# Tuning an antibody against a ribonuclease P protein

The target is the ribonuclease P protein component of Candidatus Pelagibacterales: MKIETLKSSKDFKRLKSGKFHRSHSFLLQGMENFNSKKPRVGYTVTKQNGNAVIRNRIKRRLKSAAQDVFNNIEDKKWDYVMIGKKNALIISFDKLKSEIEFAINKIHKS

The starting binder is an antibody Fv: VH: DVQLQESGPSLVKPSQTLSLTCSVTGDSDDDDAFSWIRKFPGNRLEYMGYVLGDGRTNYNPSLKSRISITRDTSKNQYYLDLNSVTTEDTATYYCANFDDGYWGQGTLVTVSA VL: DIVLTQSPATLSVTPGNSVSLSCRASQSVSFVLHWYQQKSHESPRLLIKYASIRASGIPSRFSGSGSGTDFTLSINSVETEDFGMYFCQQEYNDPFTFGGGTKLEIK

Folding the sequences together gives this model.
Amino acid sequence: MKIETLKSSKDFKRLKSGKFHRSHSFLLQGMENFNSKKPRVGYTVTKQNGNAVIRNRIKRRLKSAAQDVFNNIEDKKWDYVMIGKKNALIISFDKLKSEIEFAINKIHKS
Amino acid sequence: DVQLQESGPSLVKPSQTLSLTCSVTGDSDDDDAFSWIRKFPGNRLEYMGYVLGDGRTNYNPSLKSRISITRDTSKNQYYLDLNSVTTEDTATYYCANFDDGYWGQGTLVTVSA
Amino acid sequence: DIVLTQSPATLSVTPGNSVSLSCRASQSVSFVLHWYQQKSHESPRLLIKYASIRASGIPSRFSGSGSGTDFTLSINSVETEDFGMYFCQQEYNDPFTFGGGTKLEIK
Repeated sequence: MKIETLKSSKDFKRLKSGKFHRSHSFLLQGMENFNSKKPRVGYTVTKQNGNAVIRNRIKRRLKSAAQDVFNNIEDKKWDYVMIGKKNALIISFDKLKSEIEFAINKIHKS
Repeated sequence: DVQLQESGPSLVKPSQTLSLTCSVTGDSDDDDAFSWIRKFPGNRLEYMGYVLGDGRTNYNPSLKSRISITRDTSKNQYYLDLNSVTTEDTATYYCANFDDGYWGQGTLVTVSA
Repeated sequence: DIVLTQSPATLSVTPGNSVSLSCRASQSVSFVLHWYQQKSHESPRLLIKYASIRASGIPSRFSGSGSGTDFTLSINSVETEDFGMYFCQQEYNDPFTFGGGTKLEIK
């Protein structure tokens, strides 16, 4: 089952009051959503990280790396936003997946 | 590129609050985080904490009762307040951005009666 | 707190020779270990991030390796501008911590 996409600007704004974990590759934000049956994940990249082509590449890489990690928690009733950084294109894919897994575990335990 | 510059008093008396400013110029990311780090005499570095673009903070637990890191988005400035200082807080204080790992030049603060 | 122990404390080298600097963590930091250089009267400069990735503008003579608890910074064919202090830093677990440093000096 594919992870549901969080797209609403209202939802992105709401998650700024949630838990967070900062790495060099991304900022992860998250909070429980008891009205959802499965995780929802939104992705964004600010303009300072590059032009539209570069920003879309960052988003795609994050989506790809995160999909495997979120599939392991598909029963979790949480919403997440990942704010991507240029380093997400530089770090190896396996290291990026490991950072995402660590970040998710970190915010769940906080 | 991003450039950082610390400013504030070089001498603070014990029990007072140490207050420093980090001024950031260049192409900083609004969602970047900015850190304060200090270097004690003898070259020991201590990570003090950071502030996100939206104002949320993460502090070193050893400082949590005394530290406040804040920002003014309109001025692109970041602030460190350290309360109730002692001579053990004498150090060179740096600010740094998280995205690129750029540090300012540092400012020496001496705590002395 | 995760303690990072750097060795040796001082390393004397003739320019042109290669050196390795060690950083050992008291518990695993996975790959989230960074290396900084600080020359006299300068701010720290990020050299290596995530154990092995050179930061922008860093010469290829600098390389990093390791994971878990044992990390190495290698400088192939040391140049005169490389002398100074080197610090490792972990960002795996709070609070972030630094090593005590290795001074690289001319022999």

Numbering runs sequentially along each chain. Binder residues are labelled heavy or light, and all others belong to the target.

The site spans strand residues Phe20, Arg22 and Leu27, loop residues Ser23, His24 and Lys85, and a helix carrying Lys95, Ser98, Glu99, Phe102 and Lys106. Every structure and outcome here is computed rather than measured, with each mutation judged from a predicted complex.

## Step 1: heavy D29H and F98D, light Y92E

Q: Heavy Asp29 hydrogen-bonds to Thr46 and Asn49 and pairs with Lys85. Heavy Phe98 lies against Arg22, Ser23 and His24, and light Tyr92 against Phe102. What do histidine, aspartate and glutamate do in their respective places?

A: Predicted binding is greatly reduced, so the start remains the running best. The complex cannot be modelled reliably, perhaps because charges replace aromatic surfaces.

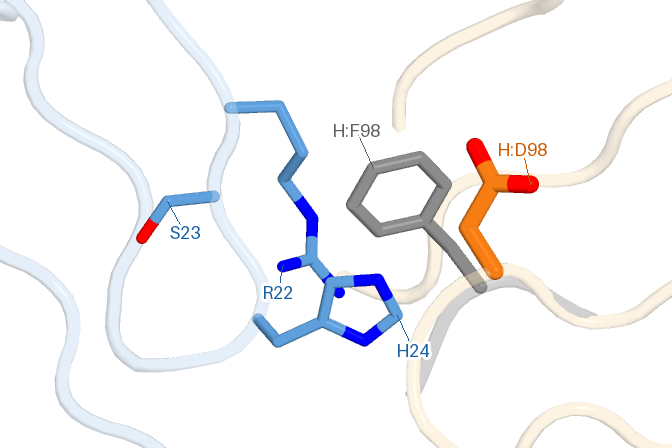
Heavy F98D laid onto the earlier pose near Arg22, Ser23 and His24, with the old side chain gray, the new one orange and target residues blue. Dashes in these pictures mark polar contacts in a single prediction; the discussion ignores those that don't recur across predictions.

## Step 2: light F31Y and Y50F

Q: Light Phe31 rests on Lys95, Ser98 and Glu99, while light Tyr50 hydrogen-bonds to Glu99 and the His24 backbone. What if the first gains a hydroxyl and the second loses one?

A: The pair underperforms in silico and is dropped. Light Phe50 keeps its packing but lacks those hydrogen bonds, and light Tyr31 leaves Glu99. Either loss could matter.

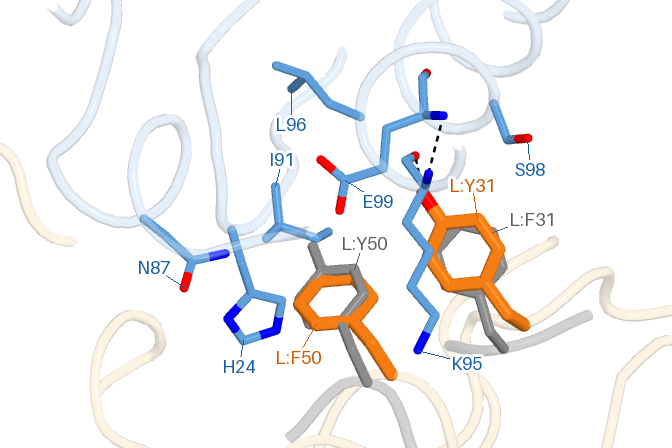
Light Y50F and F31Y with His24, Ile91, Lys95, Ser98 and Glu99.

## Step 3: light D94N

Q: Light Asp94, in CDR-L3, forms a salt bridge with Lys106. How does neutral asparagine fare?

A: It is predicted to bind better and becomes the running best. Light Asn94 has no steady contact, but CDR-H1 changes partners: heavy Asp27 gains Gln48 and heavy Asp30 gains Lys16, while heavy Asp29 and Asp32 lose salt bridges. The benefit may be indirect, since local contacts do not explain it.

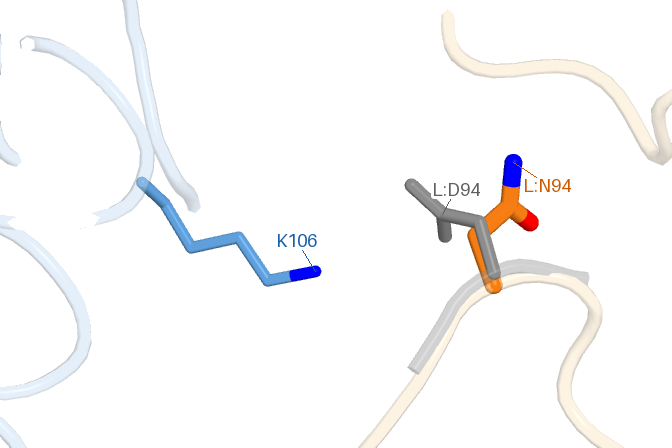
Light D94N beside Lys106.

## Step 4: light K49Y

Q: Light Lys49, in the framework, hydrogen-bonds to Asn87. What does tyrosine do here?

A: It is predicted to weaken binding and is set aside. The tyrosine keeps the bond and adds packing against Asn87, but the newly gained CDR-H1 contacts disappear, which may outweigh that.

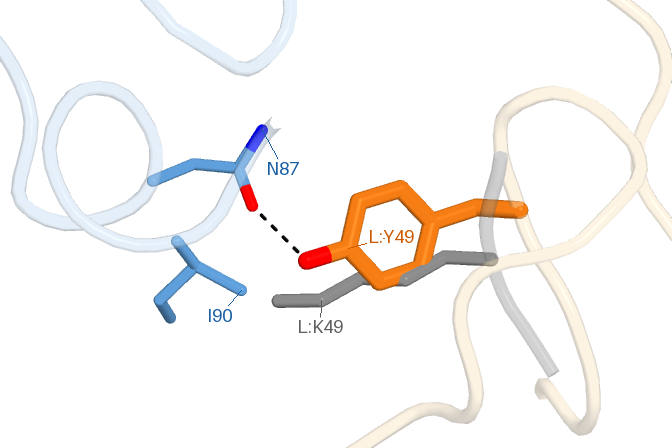
Light K49Y with Asn87 and Ile90.

## Step 5: heavy L52Q, light E91N

Q: Heavy Leu52 sits against Phe20, Arg22 and Leu27, and light Glu91 hydrogen-bonds to His24. What if both become amides?

A: The variant is predicted to bind far worse and is discarded. No dependable pose emerges. Polar glutamine may suit the greasy Phe20 and Leu27 patch poorly, though neither mutation is tested alone.

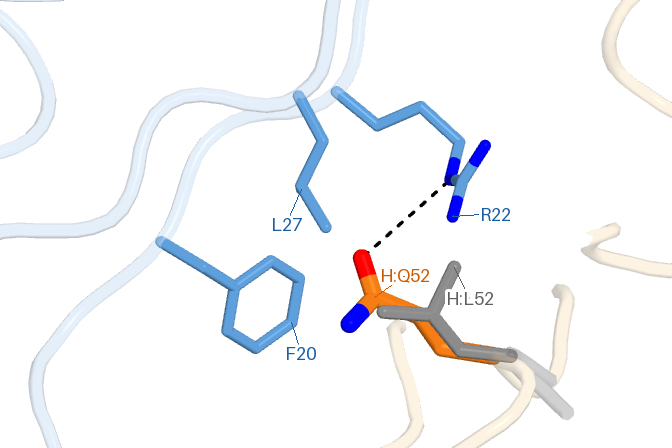
Heavy L52Q with Phe20, Arg22 and Leu27.

## Step 6: heavy S28Y and T57I, light E91D

Q: Heavy Ser28 grazes Gln48, heavy Thr57 grazes Phe20, and light Glu91 bonds to His24. What comes of enlarging the first two and shortening the third?

A: The trio underperforms badly in silico and is not kept. The mutated positions retain their contacts, so they explain little. Elsewhere, heavy Asp99 loses its bridge to Lys85 and heavy Asp27 its bond to Gln48, which may contribute.

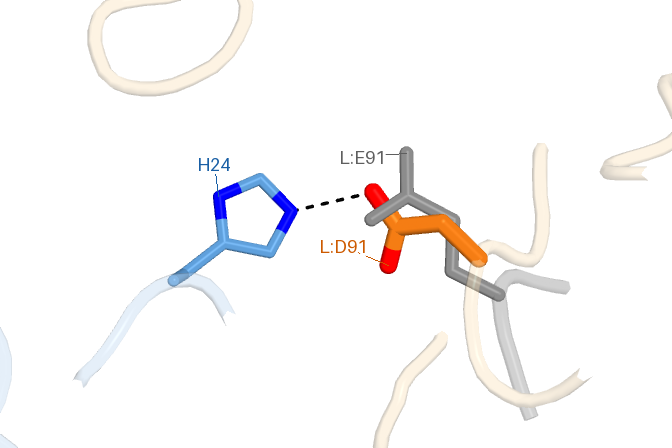
Light E91D beside His24.

## Step 7: heavy D99H

Q: Heavy Asp99, in CDR-H3, forms salt bridges with Arg22 and Lys85. How does histidine compare?

A: Predicted binding falls sharply, and the running best stands. The binder's placement is uncertain. In this setting, removing a negative charge between basic residues is a plausible cost.

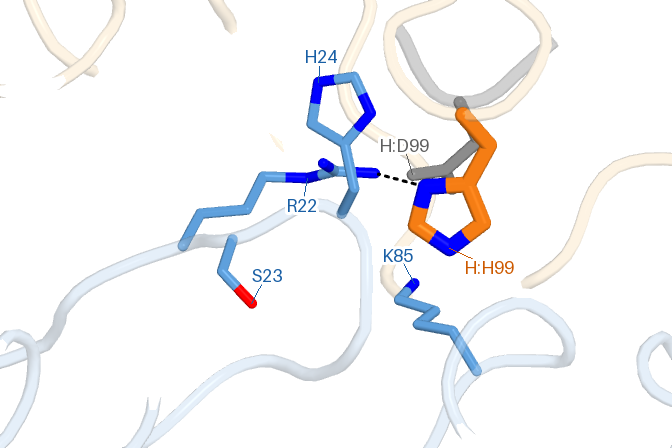
Heavy D99H with Arg22, Ser23, His24 and Lys85.

## Step 8: heavy L52M and D99H

Q: Heavy Leu52 touches Phe20, Arg22 and Leu27, and heavy Asp99 bridges Arg22 and Lys85. What if methionine accompanies the histidine?

A: This pair is predicted to be very harmful and is dropped. Heavy Met52 keeps leucine's partners. Heavy His99 hydrogen-bonds to Arg22 and touches Lys85, probably a poor exchange for the salt bridges, given step 7.

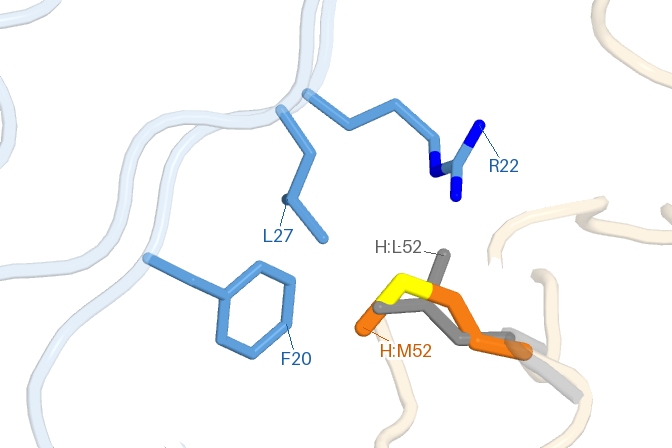
Heavy L52M with Phe20, Arg22 and Leu27.

## Step 9: light F31D

Q: Light Phe31 covers Lys95, Ser98 and Glu99 on the helix. What happens with aspartate?

A: It is predicted to weaken binding greatly and is discarded. Light Asp31 forms a salt bridge with Lys95 but leaves Ser98 and Glu99. A charge pair apparently cannot replace the ring's broad surface, and Glu99 may repel the new acid.

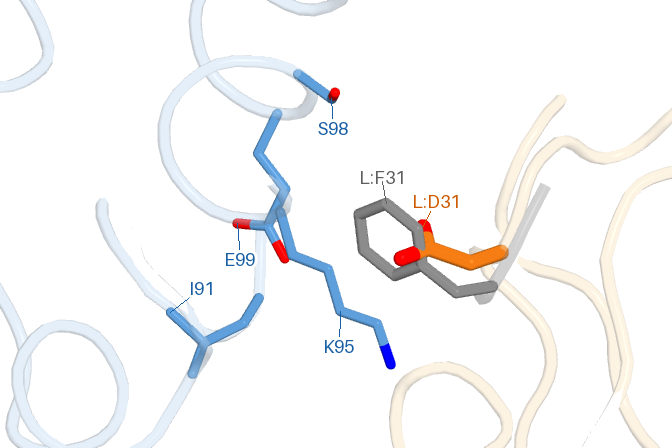
Light F31D with Ile91, Lys95, Ser98 and Glu99.

## Step 10: heavy D29T, light S52G

Q: Heavy Asp29 hydrogen-bonds to Thr46 and leans on Gln48, while light Ser52 brushes Lys95. How do threonine and glycine fare?

A: Predicted binding is reduced, so neither stays. Heavy Thr29 keeps Gln48 but loses Thr46, and light Gly52 makes no lasting contact. The missing hydrogen bond or a looser CDR-L2 could be responsible.

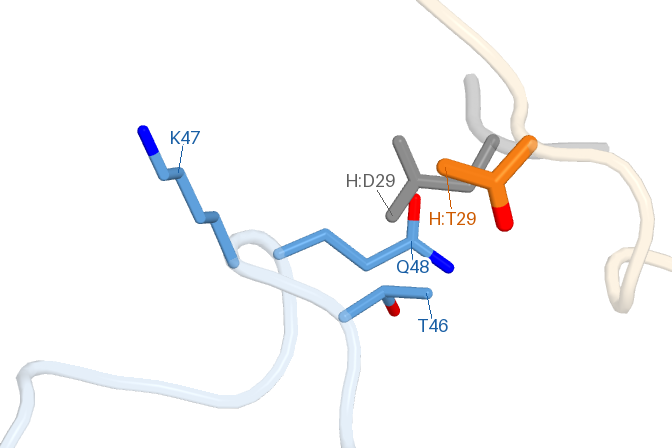
Heavy D29T with Thr46, Lys47 and Gln48.

## Step 11: light F31Y

Q: Light Phe31 still rests on Lys95, Ser98 and Glu99. What does adding a hydroxyl do by itself?

A: Tyrosine underperforms in silico, and phenylalanine stays. Contact with Glu99 is lost again, suggesting that the hydroxyl shifts the ring. This mutation could account for step 2, leaving the effect of light Y50F unresolved.

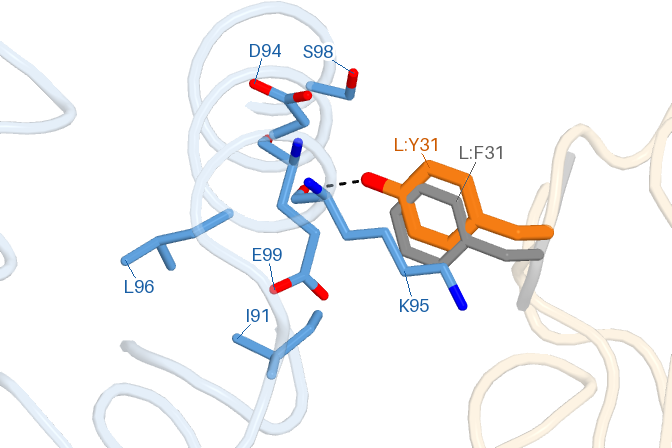
Light F31Y with Lys95, Ser98, Glu99 and their neighbours.

## Step 12: heavy D31N and D99H, light K49Y

Q: Heavy Asp31 touches Leu27 and Ile83, pairs with Lys85 and has a backbone hydrogen bond to Arg22. Heavy Asp99 bridges Arg22 and Lys85, and light Lys49 bonds to Asn87. What if all three lose their charge?

A: The combination outperforms the running best in silico and replaces it. Heavy Asn31 keeps Leu27 and Ile83 and makes a backbone bond to Lys85. Heavy His99 lies along Arg22, Ser23 and His24, bonding to the Ser23 backbone. Light Tyr49 holds Asn87 and reaches His24, while light Phe31 and Val32 gain Phe102.

Heavy D99H and light K49Y are each predicted to be harmful alone, so context matters. Their rings may cooperate around His24, or heavy Asn31 may permit the new fit.

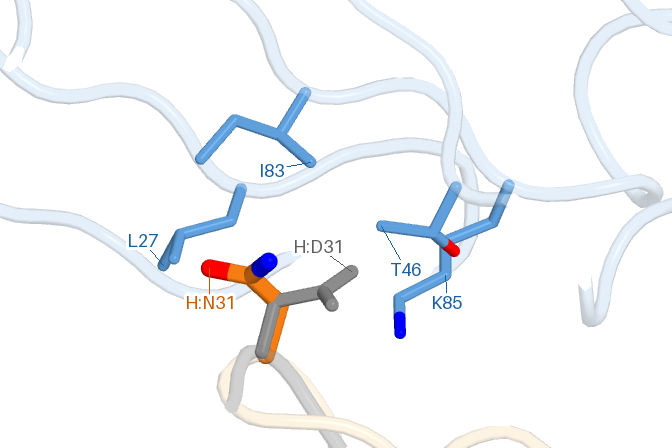
Heavy D31N with Leu27, Thr46, Ile83 and Lys85.

## Step 13: heavy D27L

Q: Heavy Asp27 now only skims Gln48. What does leucine change?

A: Predicted binding is essentially unchanged, and aspartate stays. Leucine skims Gln48 too, so this position probably contributes little.

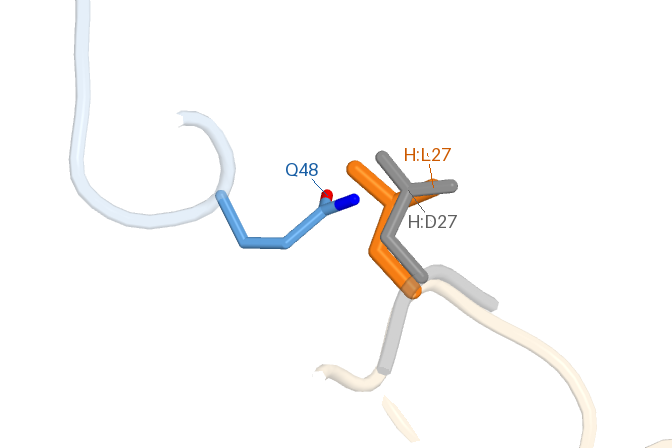
Heavy D27L beside Gln48.

## Step 14: heavy S28G and Y50L

Q: Heavy Ser28 lightly meets Gln48, and heavy Tyr50 presses against Phe20 and Arg22. What do glycine and leucine do?

A: They are predicted to weaken binding severely and are dropped. The model finds no convincing arrangement. Losing the aromatic ring is a likely cause, although glycine may also loosen CDR-H1.

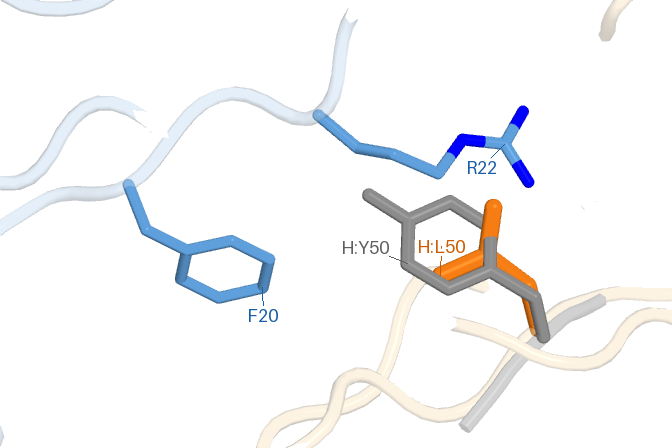
Heavy Y50L laid onto the earlier pose near Phe20 and Arg22.

## Step 15: heavy F98L and H99S, light E91D

Q: Heavy Phe98 touches Arg22, heavy His99 lines Arg22 through His24, and light Glu91 now forms a salt bridge with Arg22. What if all three shrink?

A: The variant is predicted to bind much worse and is not kept. Heavy Leu98 just reaches His24, heavy Ser99 bonds to Arg22 and His24 without histidine's packing, and light Asp91 loses the bridge. The shorter side chains may leave this stretch poorly covered.

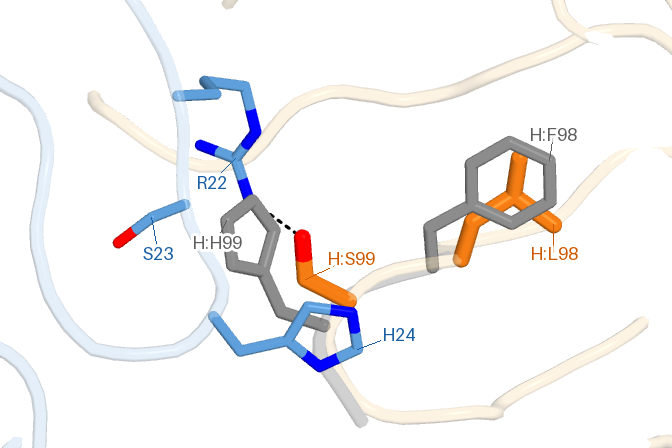
Heavy H99S and F98L with Arg22, Ser23 and His24.

## Step 16: heavy L52M and F98L

Q: Heavy Leu52 now touches Phe20 and Leu27, and heavy Phe98 touches Arg22. How do methionine and leucine compare?

A: Predicted binding is improved, and both mutations are kept. Heavy Met52 adds Arg22 to the old partners, while heavy Leu98 has no steady contact. Methionine's flexible reach may help, but neither mutation is isolated. The result also suggests that heavy F98L is not the main problem in step 15.

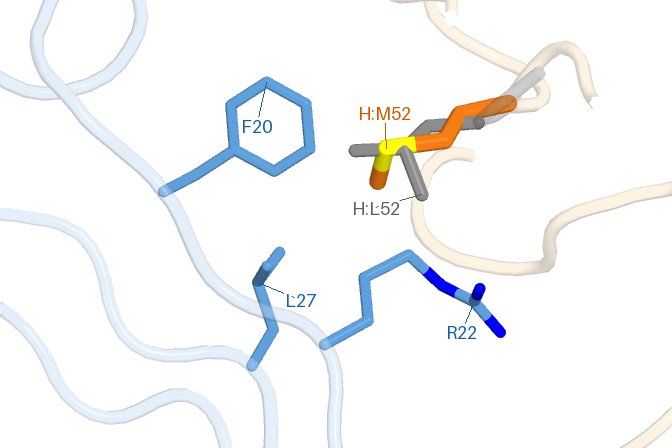
Heavy L52M with Phe20, Arg22 and Leu27.

## The final design

The design from step 16 is the overall best: VH: DVQLQESGPSLVKPSQTLSLTCSVTGDSDDNDAFSWIRKFPGNRLEYMGYVMGDGRTNYNPSLKSRISITRDTSKNQYYLDLNSVTTEDTATYYCANLHDGYWGQGTLVTVSA VL: DIVLTQSPATLSVTPGNSVSLSCRASQSVSFVLHWYQQKSHESPRLLIYYASIRASGIPSRFSGSGSGTDFTLSINSVETEDFGMYFCQQEYNNPFTFGGGTKLEIK

It carries heavy D31N, L52M, F98L and D99H with light K49Y and D94N. Its interface is modelled with confidence, and it is predicted to bind far better than the start.

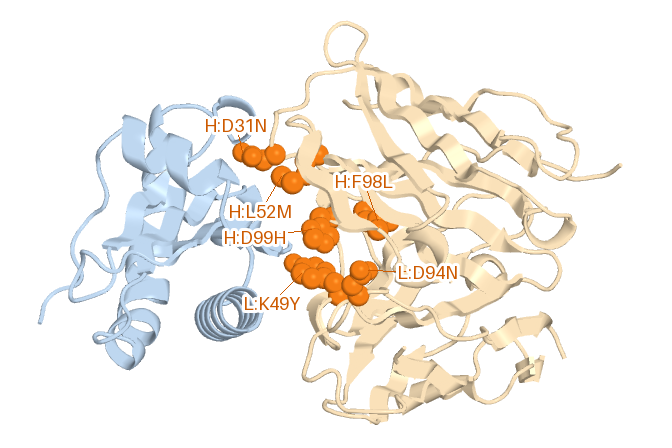
The final complex, with the target pale blue, the binder pale orange and the changed side chains as orange spheres.

## What this target wants

The predictions favor hydrophobic and aromatic cover over Phe20, Arg22 and Leu27, supplied by heavy Met52 and Tyr50. Around His24 they favor rings that also hydrogen-bond: heavy His99, light Tyr49 and light Tyr50. The first two are predicted to help only when introduced together with heavy Asn31.

Along the helix, the predictions prefer phenylalanine at light position 31 to tyrosine or aspartate, with light Val32 and Tyr92 joining it on Phe102. Acids retain specific roles, with heavy Asp29 bonding to Thr46 and heavy Asp100 pairing with Lys85.

The predictions argue against trading aromatic rings for acids simply because the target is basic. More tentatively, since these mutations come only in groups, they discourage glutamine at heavy position 52, leucine at heavy position 50 and shortening light Glu91. They favor judging mutations in combination, because a side chain's value here depends on the rest of the interface.